Q: What is the target, and where is the site?

A: It is a KGK family protein from an unclassified Synechocystis, possibly a single domain. The site is mostly helical, with some loop residues. Every structure and effect on binding here comes from computation, not measurement.

Q: The target sequence is: MDKRQLLNPEDVVSVTDSDKICINHKTFTVQELLGAFFTKWFNSDIGKRWLFEGTECQYLAPGKLWKKGKIKISLEFIPDEAESPLDEIRREMAEN

The starting binder, a nanobody, is: QVQLAESGGGLVQPGGSLRLSCSASGGTSGLFNMGWYRQAPGKQRELVASIAVFDPSITNYADSVKGRFTISRDNVEKRVYLEMNNLKPEDTAVYYCNAVDMYGDYWGQGTQVTVSS

Modelled complex:
């Protein structure tokens, strides 16, 4: 079970007022926030590749061979504590 | 796709002013950045100014134009403007409107600005 997920451009995020960054409002889509980052800090062809298109790279995990691909910056949602397999078993037992 | 149309270029004397306009049409709902680039003969195209579509207080300017140029956005229409004041001969270039979304970027055909006596 994947407890963390990369967000899609149209997904909506809301933060507290004290945690606003770059955009002066607390509710936004992913593309709105990344677009503001782009305009403010990454307004270049390199920045567009890193934020949106991906930039060409080679990737090497220890003990593996180099792989070609692309890398980019993305937003990751980290849910509150995920249900464990044990919690799922307990829930199924309660339903019976 | 997004289509961009520029207007407002022309010939002006040093110290003069011009206002460029760019309108966007087509599938514009996903645009998050619009701006102006320029290219003089024999030089690479360079950013002049840009603005975040969703927060027009967020702007970016080339150092060479800060204090002289102002980018702005029409709240009602999909238009951006570049107010160019105190123009210098080194501002002579073709100016291109640019817009960016998650799928790519889009360019206008360019409008010539010539600063000469």
């Amino acid at each position: 079970m994947d407890k963390r997920q990369l967000l899609n451009p149209e997904d909506v995020v809301s933060v507290t007022d004290s945690d606003k960054i770059c955009i002066n409002h607390k509710t936004f889509t992913v593309q709105e926030l990344l677009g503001a980052f782009f305009t403010k800090w990454f307004n270049s062809d390199i920045g567009k590749r890193w934020l949106f298109e991906g930039t060409e790279c080679q990737y090497l995990a220890p003990g593996k061979l180099w792989k070609k691909g692309k890398i980019k910056i993305s937003l990751e949602f980290i849910p509150d504590e995920a249900e464990s397999p044990l919690d799922e078993i307990r829930r199924e037992m309660a339903e019976n | 796709q997004v289509q961009l149309a520029e207007s407002g270029g022309g010939l002006v004397q040093p110290g003069g002013s011009l206002r460029l306009s760019c309108s966007a049409s087509g599938g514009t709902s996903g645009l998050f950045n619009m701006g102006w680039y320029r290219q003089a003969p024999g030089k690479q195209r360079e950013l002049v100014a840009s603005i975040a579509v969703f927060d027009p207080s967020i702007t970016n300017y080339a150092d060479s134009v800060k204090g002289r140029f102002t980018i702005s956005r029409d709240n009602v229409e999909k238009r951006v403007y570049l107010e160019m004041n105190n123009l210098k001969p080194e501002d002579t270039a073709v100016y291109y409107c640019n817009a960016v979304d998650m799928y790519g970027d889009y360019w206008g055909q360019g409008t010539q600005v010539t600063v000469s006596s």

With each chain numbered sequentially, what does the binder substitution A52Q do?

A: Ala52, in CDR2, rests against target Thr39. The modelled interface deteriorates sharply. No reliable pose emerges, so crowding by the longer glutamine is only a guess.

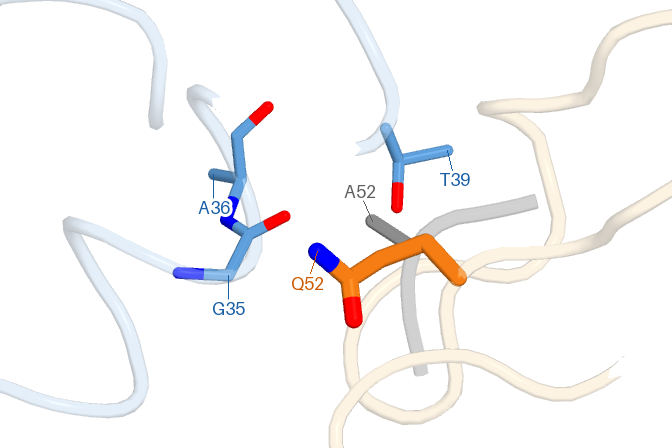
A52Q beside target Gly35, Ala36 and Thr39, with the old side chain gray, the new one orange and target residues blue. In every panel, a dashed line is a polar contact in that particular model; only those that persist from model to model count as bonds in the text.

Q: What about F32L+I58L?

A: Phe32 in CDR1 touches target Gly35, Phe38 and Phe52; Ile58 in CDR2 touches target Cys22, Ile23, Thr39 and Lys40. The modelled interface improves, making this the working design. Leu32 meets target Gln31, Gly35 and Phe52, and Leu58 meets target Ala36, Thr39 and Lys40. Binder Val100 gains target Phe52, although binder Asp55 loses its hydrogen bond to the target's Asn24 backbone. The leucines may fit the helical surface better.

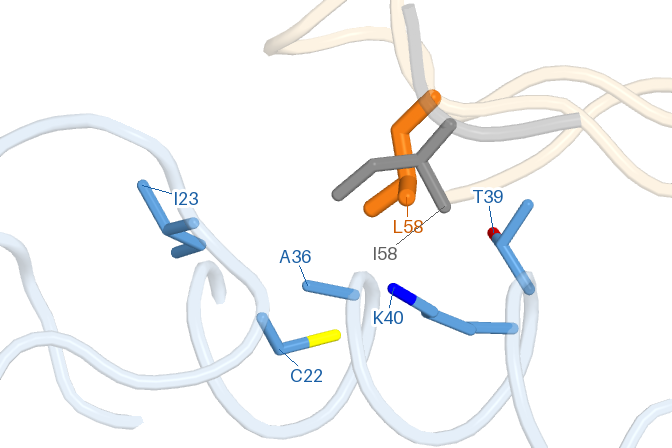
I58L with target Cys22, Ile23, Ala36, Thr39 and Lys40.

Q: And G30R+A52G?

A: Gly30 in CDR1 has no stable contact, while Ala52 touches target Thr39. This mutant is predicted to be deleterious. Arg30 forms a salt bridge with target Glu10, but Gly52 hardly reaches Thr39, and binder Leu58 loses target Lys40. Lost packing may outweigh the new charge pair.

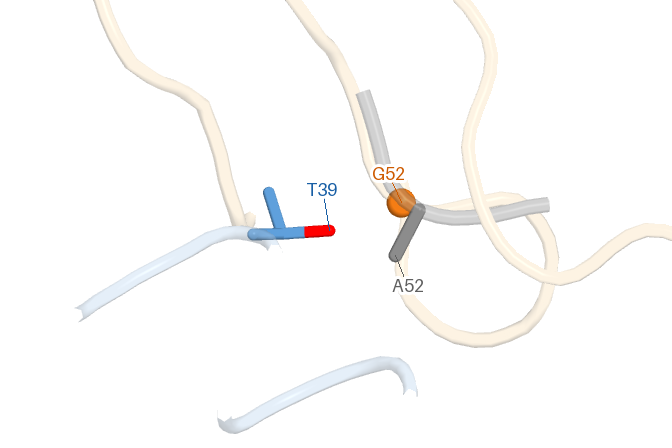
A52G beside target Thr39.

Q: How does L32F+Y103R fare?

A: Leu32 contacts target Gln31, Gly35 and Phe52; Tyr103 in CDR3 grazes target Glu53. The modelled interface deteriorates. Phe32 trades Gln31 for target Phe38, Arg103 finds no lasting partner, and binder Val100 loses target Phe38 and Phe52. The restored ring may compete with Val100 for that patch.

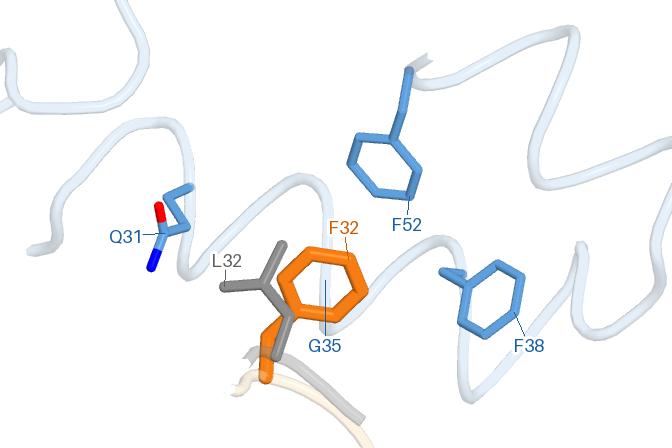
L32F with target Gln31, Gly35, Phe38 and Phe52.

Q: What happens with S50T?

A: Ser50 in CDR2 hydrogen-bonds to target Asn43. The substitution is predicted to be strongly deleterious. The binder cannot be placed with confidence; perhaps there is no room for threonine's extra methyl group.

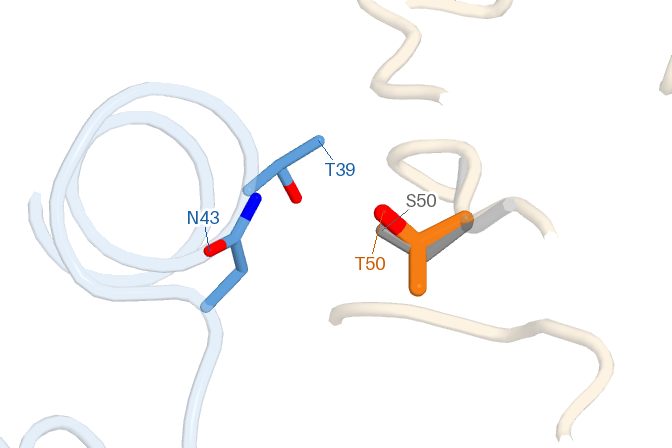
S50T beside target Thr39 and Asn43.

Q: And L32F+M102I?

A: Leu32 lies against target Gln31, Gly35 and Phe52, and Met102 in CDR3 against target Pro9, Gln31, Leu34 and Phe52. Here the modelled interface deteriorates greatly, leaving no dependable pose. Branched isoleucine may fit poorly where flexible methionine sits, though its effect is not isolated.

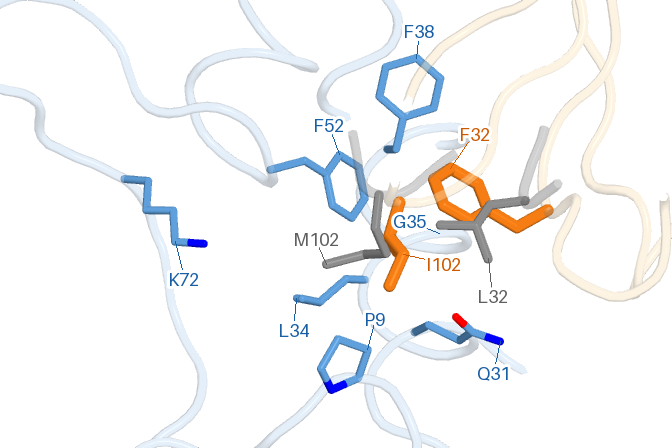
L32F+M102I with target Pro9, Gln31, Leu34, Gly35, Phe38 and Phe52.

Q: What does Y103R do alone?

A: Tyr103 only brushes target Glu53. The change is predicted to be neutral and is not kept. Arg103 makes equally little contact with Glu53, and the result points to L32F as the likely liability in L32F+Y103R.

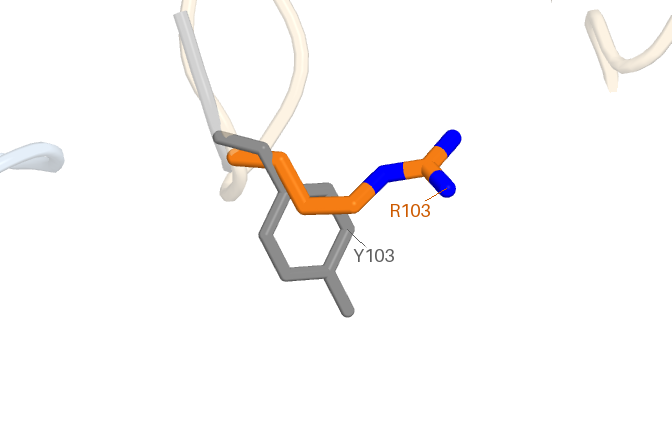
Y103R, with no target residue near enough to draw.

Q: What about S50G?

A: Ser50 offers its hydrogen bond to target Asn43. The substitution is predicted to be beneficial and joins the working design. Gly50 scarcely touches target Thr39 and Asn43, but binder Asn33 now hydrogen-bonds to Asn43, and binder Asn60 settles against it while bonding to the target's Lys40 backbone. Removing the side chain probably lets these neighbours approach, consistent with the threonine result.

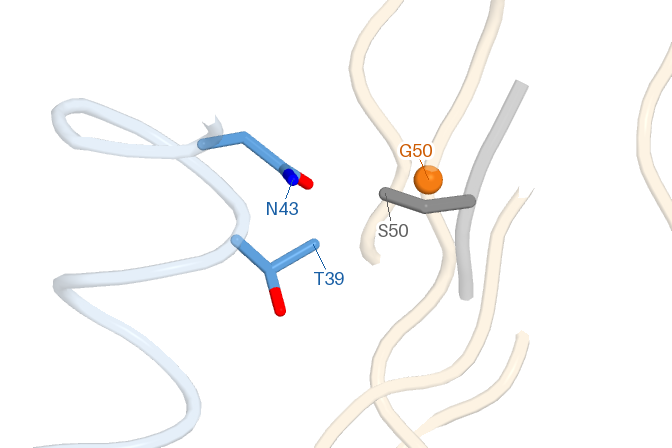
S50G beside target Thr39 and Asn43.

Q: How does N98R+D105L fare?

A: In CDR3, Asn98 hydrogen-bonds to target Lys48. Asp105 packs and forms a salt bridge with that lysine, near the target's like-charged Asp45 and Glu53. The modelled interface deteriorates severely. Arg98 touches target Phe38 and bonds to target Asn43, while Leu105 keeps only the packing. Binder Tyr37 gains a bond to Asn43's backbone, but binder Asn33 and Asn60 lose Asn43, and binder Arg45 loses its salt bridge to Asp45. Depriving Lys48 of polar partners is a plausible cost.

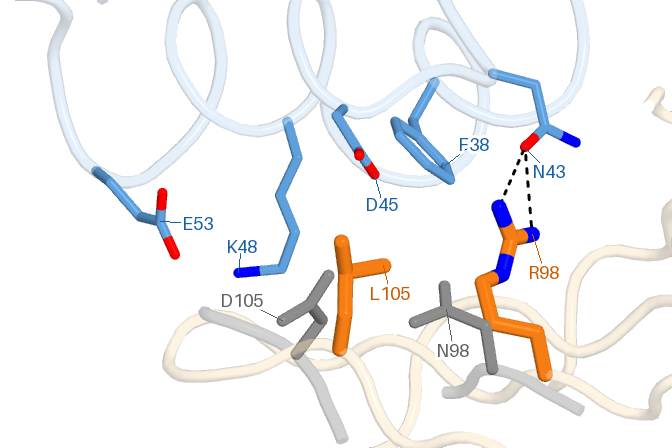
N98R+D105L with target Phe38, Asn43, Asp45, Lys48 and Glu53.

Q: And N33L+M102L?

A: Asn33 in CDR1 touches target Phe38 and hydrogen-bonds to target Thr39 and Asn43; Met102 covers target Pro9, Gln31, Leu34 and Phe52. The pair is predicted to be highly deleterious. No trustworthy pose results. Leucine's side chain cannot make asparagine's hydrogen bonds, but either substitution could be responsible.

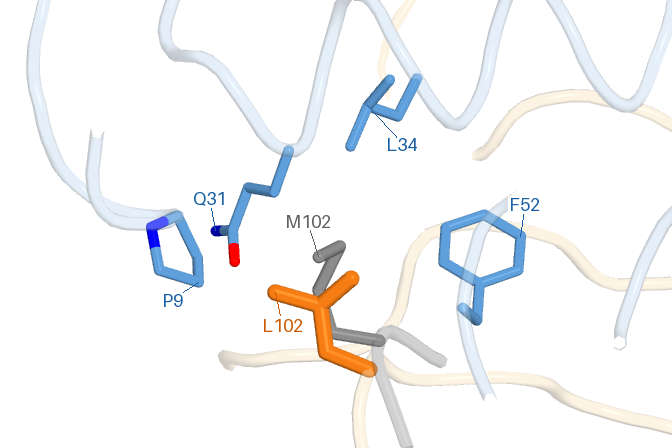
M102L with target Pro9, Gln31, Leu34 and Phe52.

Q: What does A52G do alone?

A: Ala52 sets its methyl group against target Thr39. Without it, the modelled interface deteriorates. Gly52 makes only faint contact, binder Asn33 and Asn60 lose hydrogen bonds to target Asn43 and Thr39 respectively, and binder Phe54 leaves target Ile23. The methyl seems to steady the surrounding contacts.

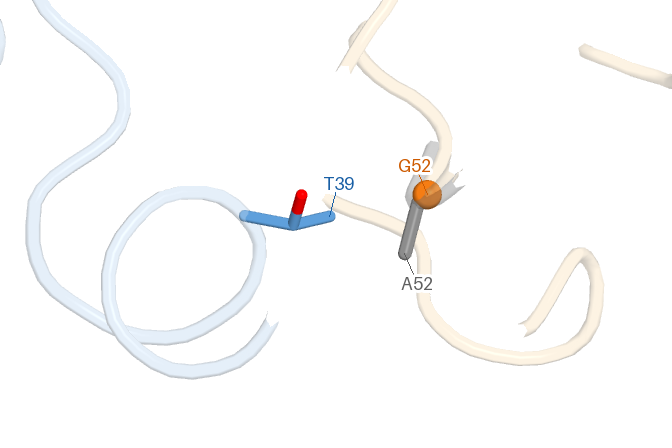
A52G next to target Thr39.

Q: What about L32W+D101A?

A: Leu32 contacts target Gln31, Gly35 and Phe52, and Asp101 in CDR3 skims that same Phe52. This mutant is predicted to be strongly deleterious. Trp32 adds target Leu34 and Ala101 stays marginal, while binder Asn33 and Asn60 lose target Asn43 and binder Phe54 loses target Ile23. The bulky ring may displace the binder, although removing the charge could also matter.

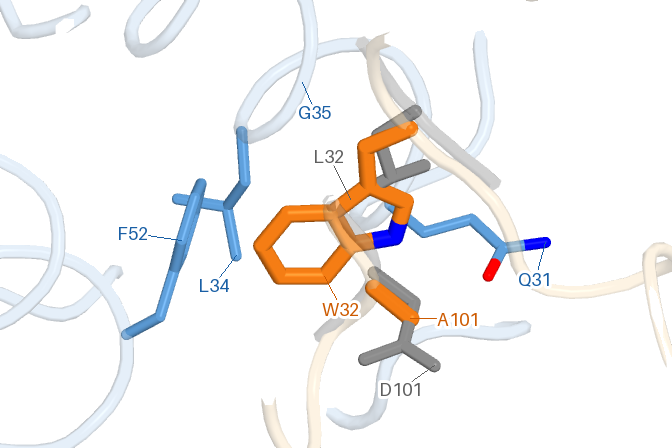
L32W+D101A with target Gln31, Leu34, Gly35 and Phe52.

Q: And L32H+N33Y?

A: Leu32 sits on target Gln31, Gly35 and Phe52, while Asn33 engages target Phe38, Thr39 and Asn43. The modelled interface deteriorates sharply. The pose is too uncertain to assign contacts, but two adjacent rings may overfill the space.

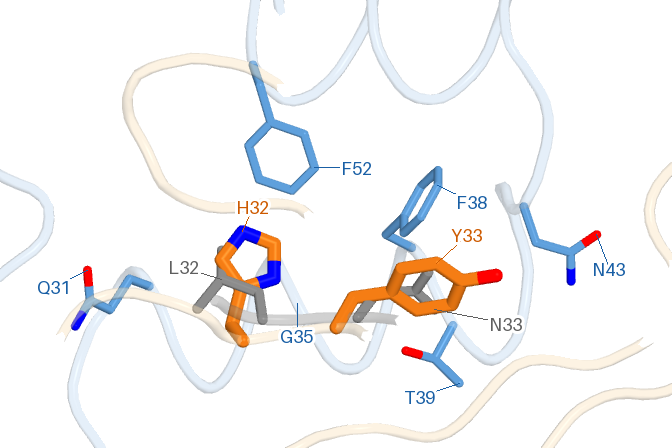
L32H+N33Y with target Gln31, Gly35, Phe38, Thr39, Asn43 and Phe52.

Q: What happens with L58V+Y103L?

A: Leu58 now touches target Cys22, Ala36, Thr39 and Lys40; Tyr103 grazes target Glu53. The combination is predicted to be deleterious. Val58 keeps those partners and adds target Ile23, Leu103 has no stable contact, and binder Asp55 regains target Asn24. However, binder Asn33 and Asn60 lose target Asn43, and binder Asn98 loses target Lys48. Those losses probably outweigh the gains.

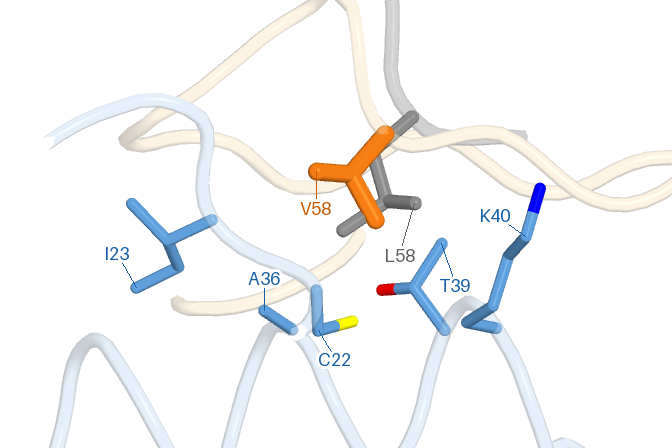
L58V with target Cys22, Ile23, Ala36, Thr39 and Lys40.

Q: And L58T+M102L?

A: Leu58 has those same partners, and Met102 spans target Pro9, Gln31, Leu34 and Phe52. The modelled interface deteriorates greatly. Thr58 swaps packing against target Cys22 for a hydrogen bond to its backbone, and Leu102 misses Leu34. The same links to target Asn43 and Lys48 disappear again. Reduced hydrophobic coverage at either position may be to blame.

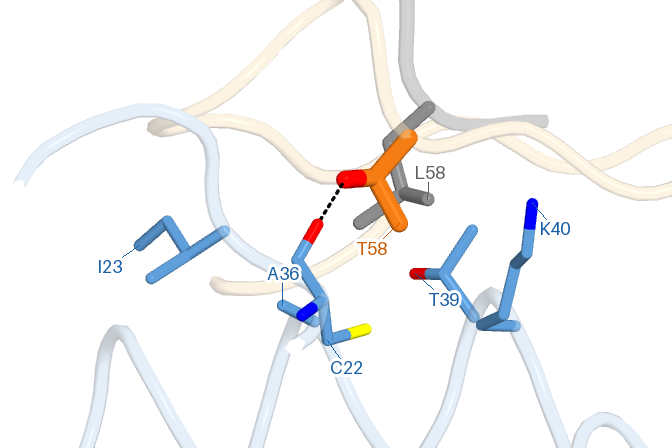
L58T with target Cys22, Ile23, Ala36, Thr39 and Lys40.

Q: How does G30R+A52D fare?

A: Gly30 lacks a steady partner, and Ala52 rests on target Thr39. The modelled interface improves, and both substitutions enter the working design. Arg30 makes no lasting contact, Asp52 still touches Thr39, and binder Phe54 loses target Ile23. These contacts do not explain the gain.

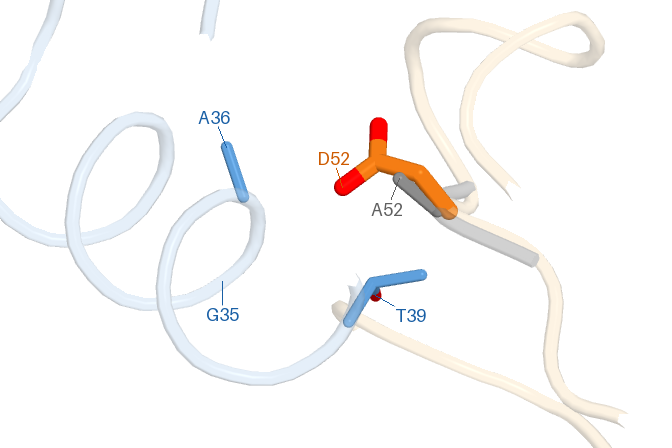
A52D beside target Gly35, Ala36 and Thr39.

Q: What about L32D+D52E?

A: Leu32 touches target Gln31, Gly35 and Phe52, and Asp52 touches target Thr39. The mutant is predicted to be highly deleterious, and no convincing pose emerges. Burying a charge beside Phe52 may be costly, and glutamate, like glutamine, may be too long for binder position 52.

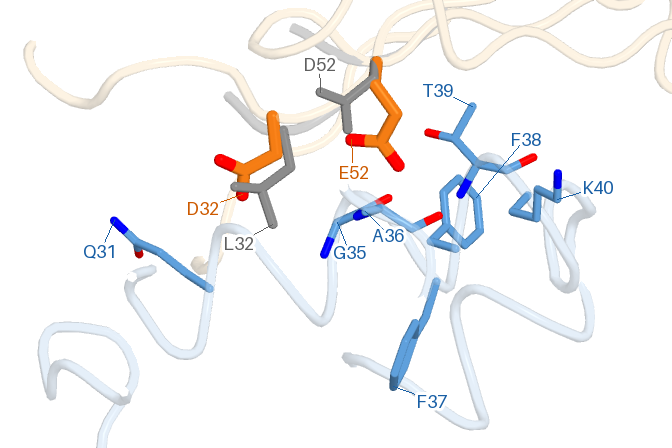
L32D+D52E laid onto the earlier design's pose, with target residues including Gln31, Gly35, Phe38 and Thr39.

Q: Which design is best overall?

A: The one carrying G30R+F32L+S50G+A52D+I58L. Its modelled interface improves greatly over the start and is predicted with moderate confidence. Its sequence is: QVQLAESGGGLVQPGGSLRLSCSASGGTSRLLNMGWYRQAPGKQRELVAGIDVFDPSLTNYADSVKGRFTISRDNVEKRVYLEMNNLKPEDTAVYYCNAVDMYGDYWGQGTQVTVSS

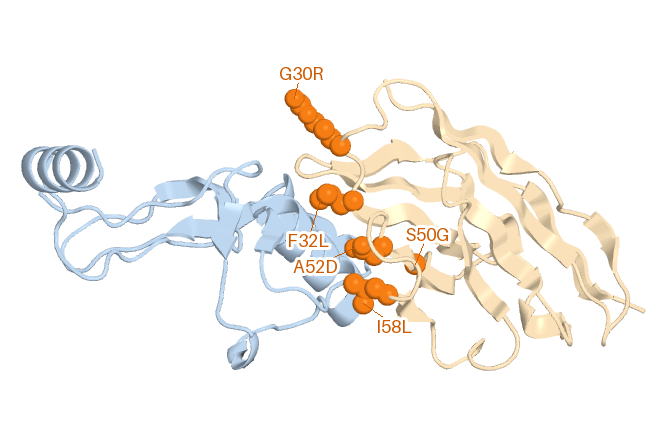
The final complex, with the target pale blue, the binder pale orange and side chains that differ from the start as orange spheres.

Q: What does this target want from a binder?

A: The predictions favor non-aromatic hydrophobic side chains: binder Leu32, Val100 and Met102 around target Phe52, and binder Leu58 against target Ala36, Thr39 and Lys40. They also favor keeping polar partners: binder Asn33, Tyr37 and Asn60 around target Thr39 and Asn43, binder Asn98 and Asp105 at target Lys48, and binder Arg45 at target Asp45. Binder position 50 does best with glycine, and 52 with a short side chain, either alanine or, alongside Arg30, aspartate.

They disfavor threonine at binder position 50, glycine or long side chains at 52, rings or charge at 32, and replacing Asn33, Met102 or the partners of target Lys48. Many of these lessons come from paired substitutions, so individual contributions remain uncertain.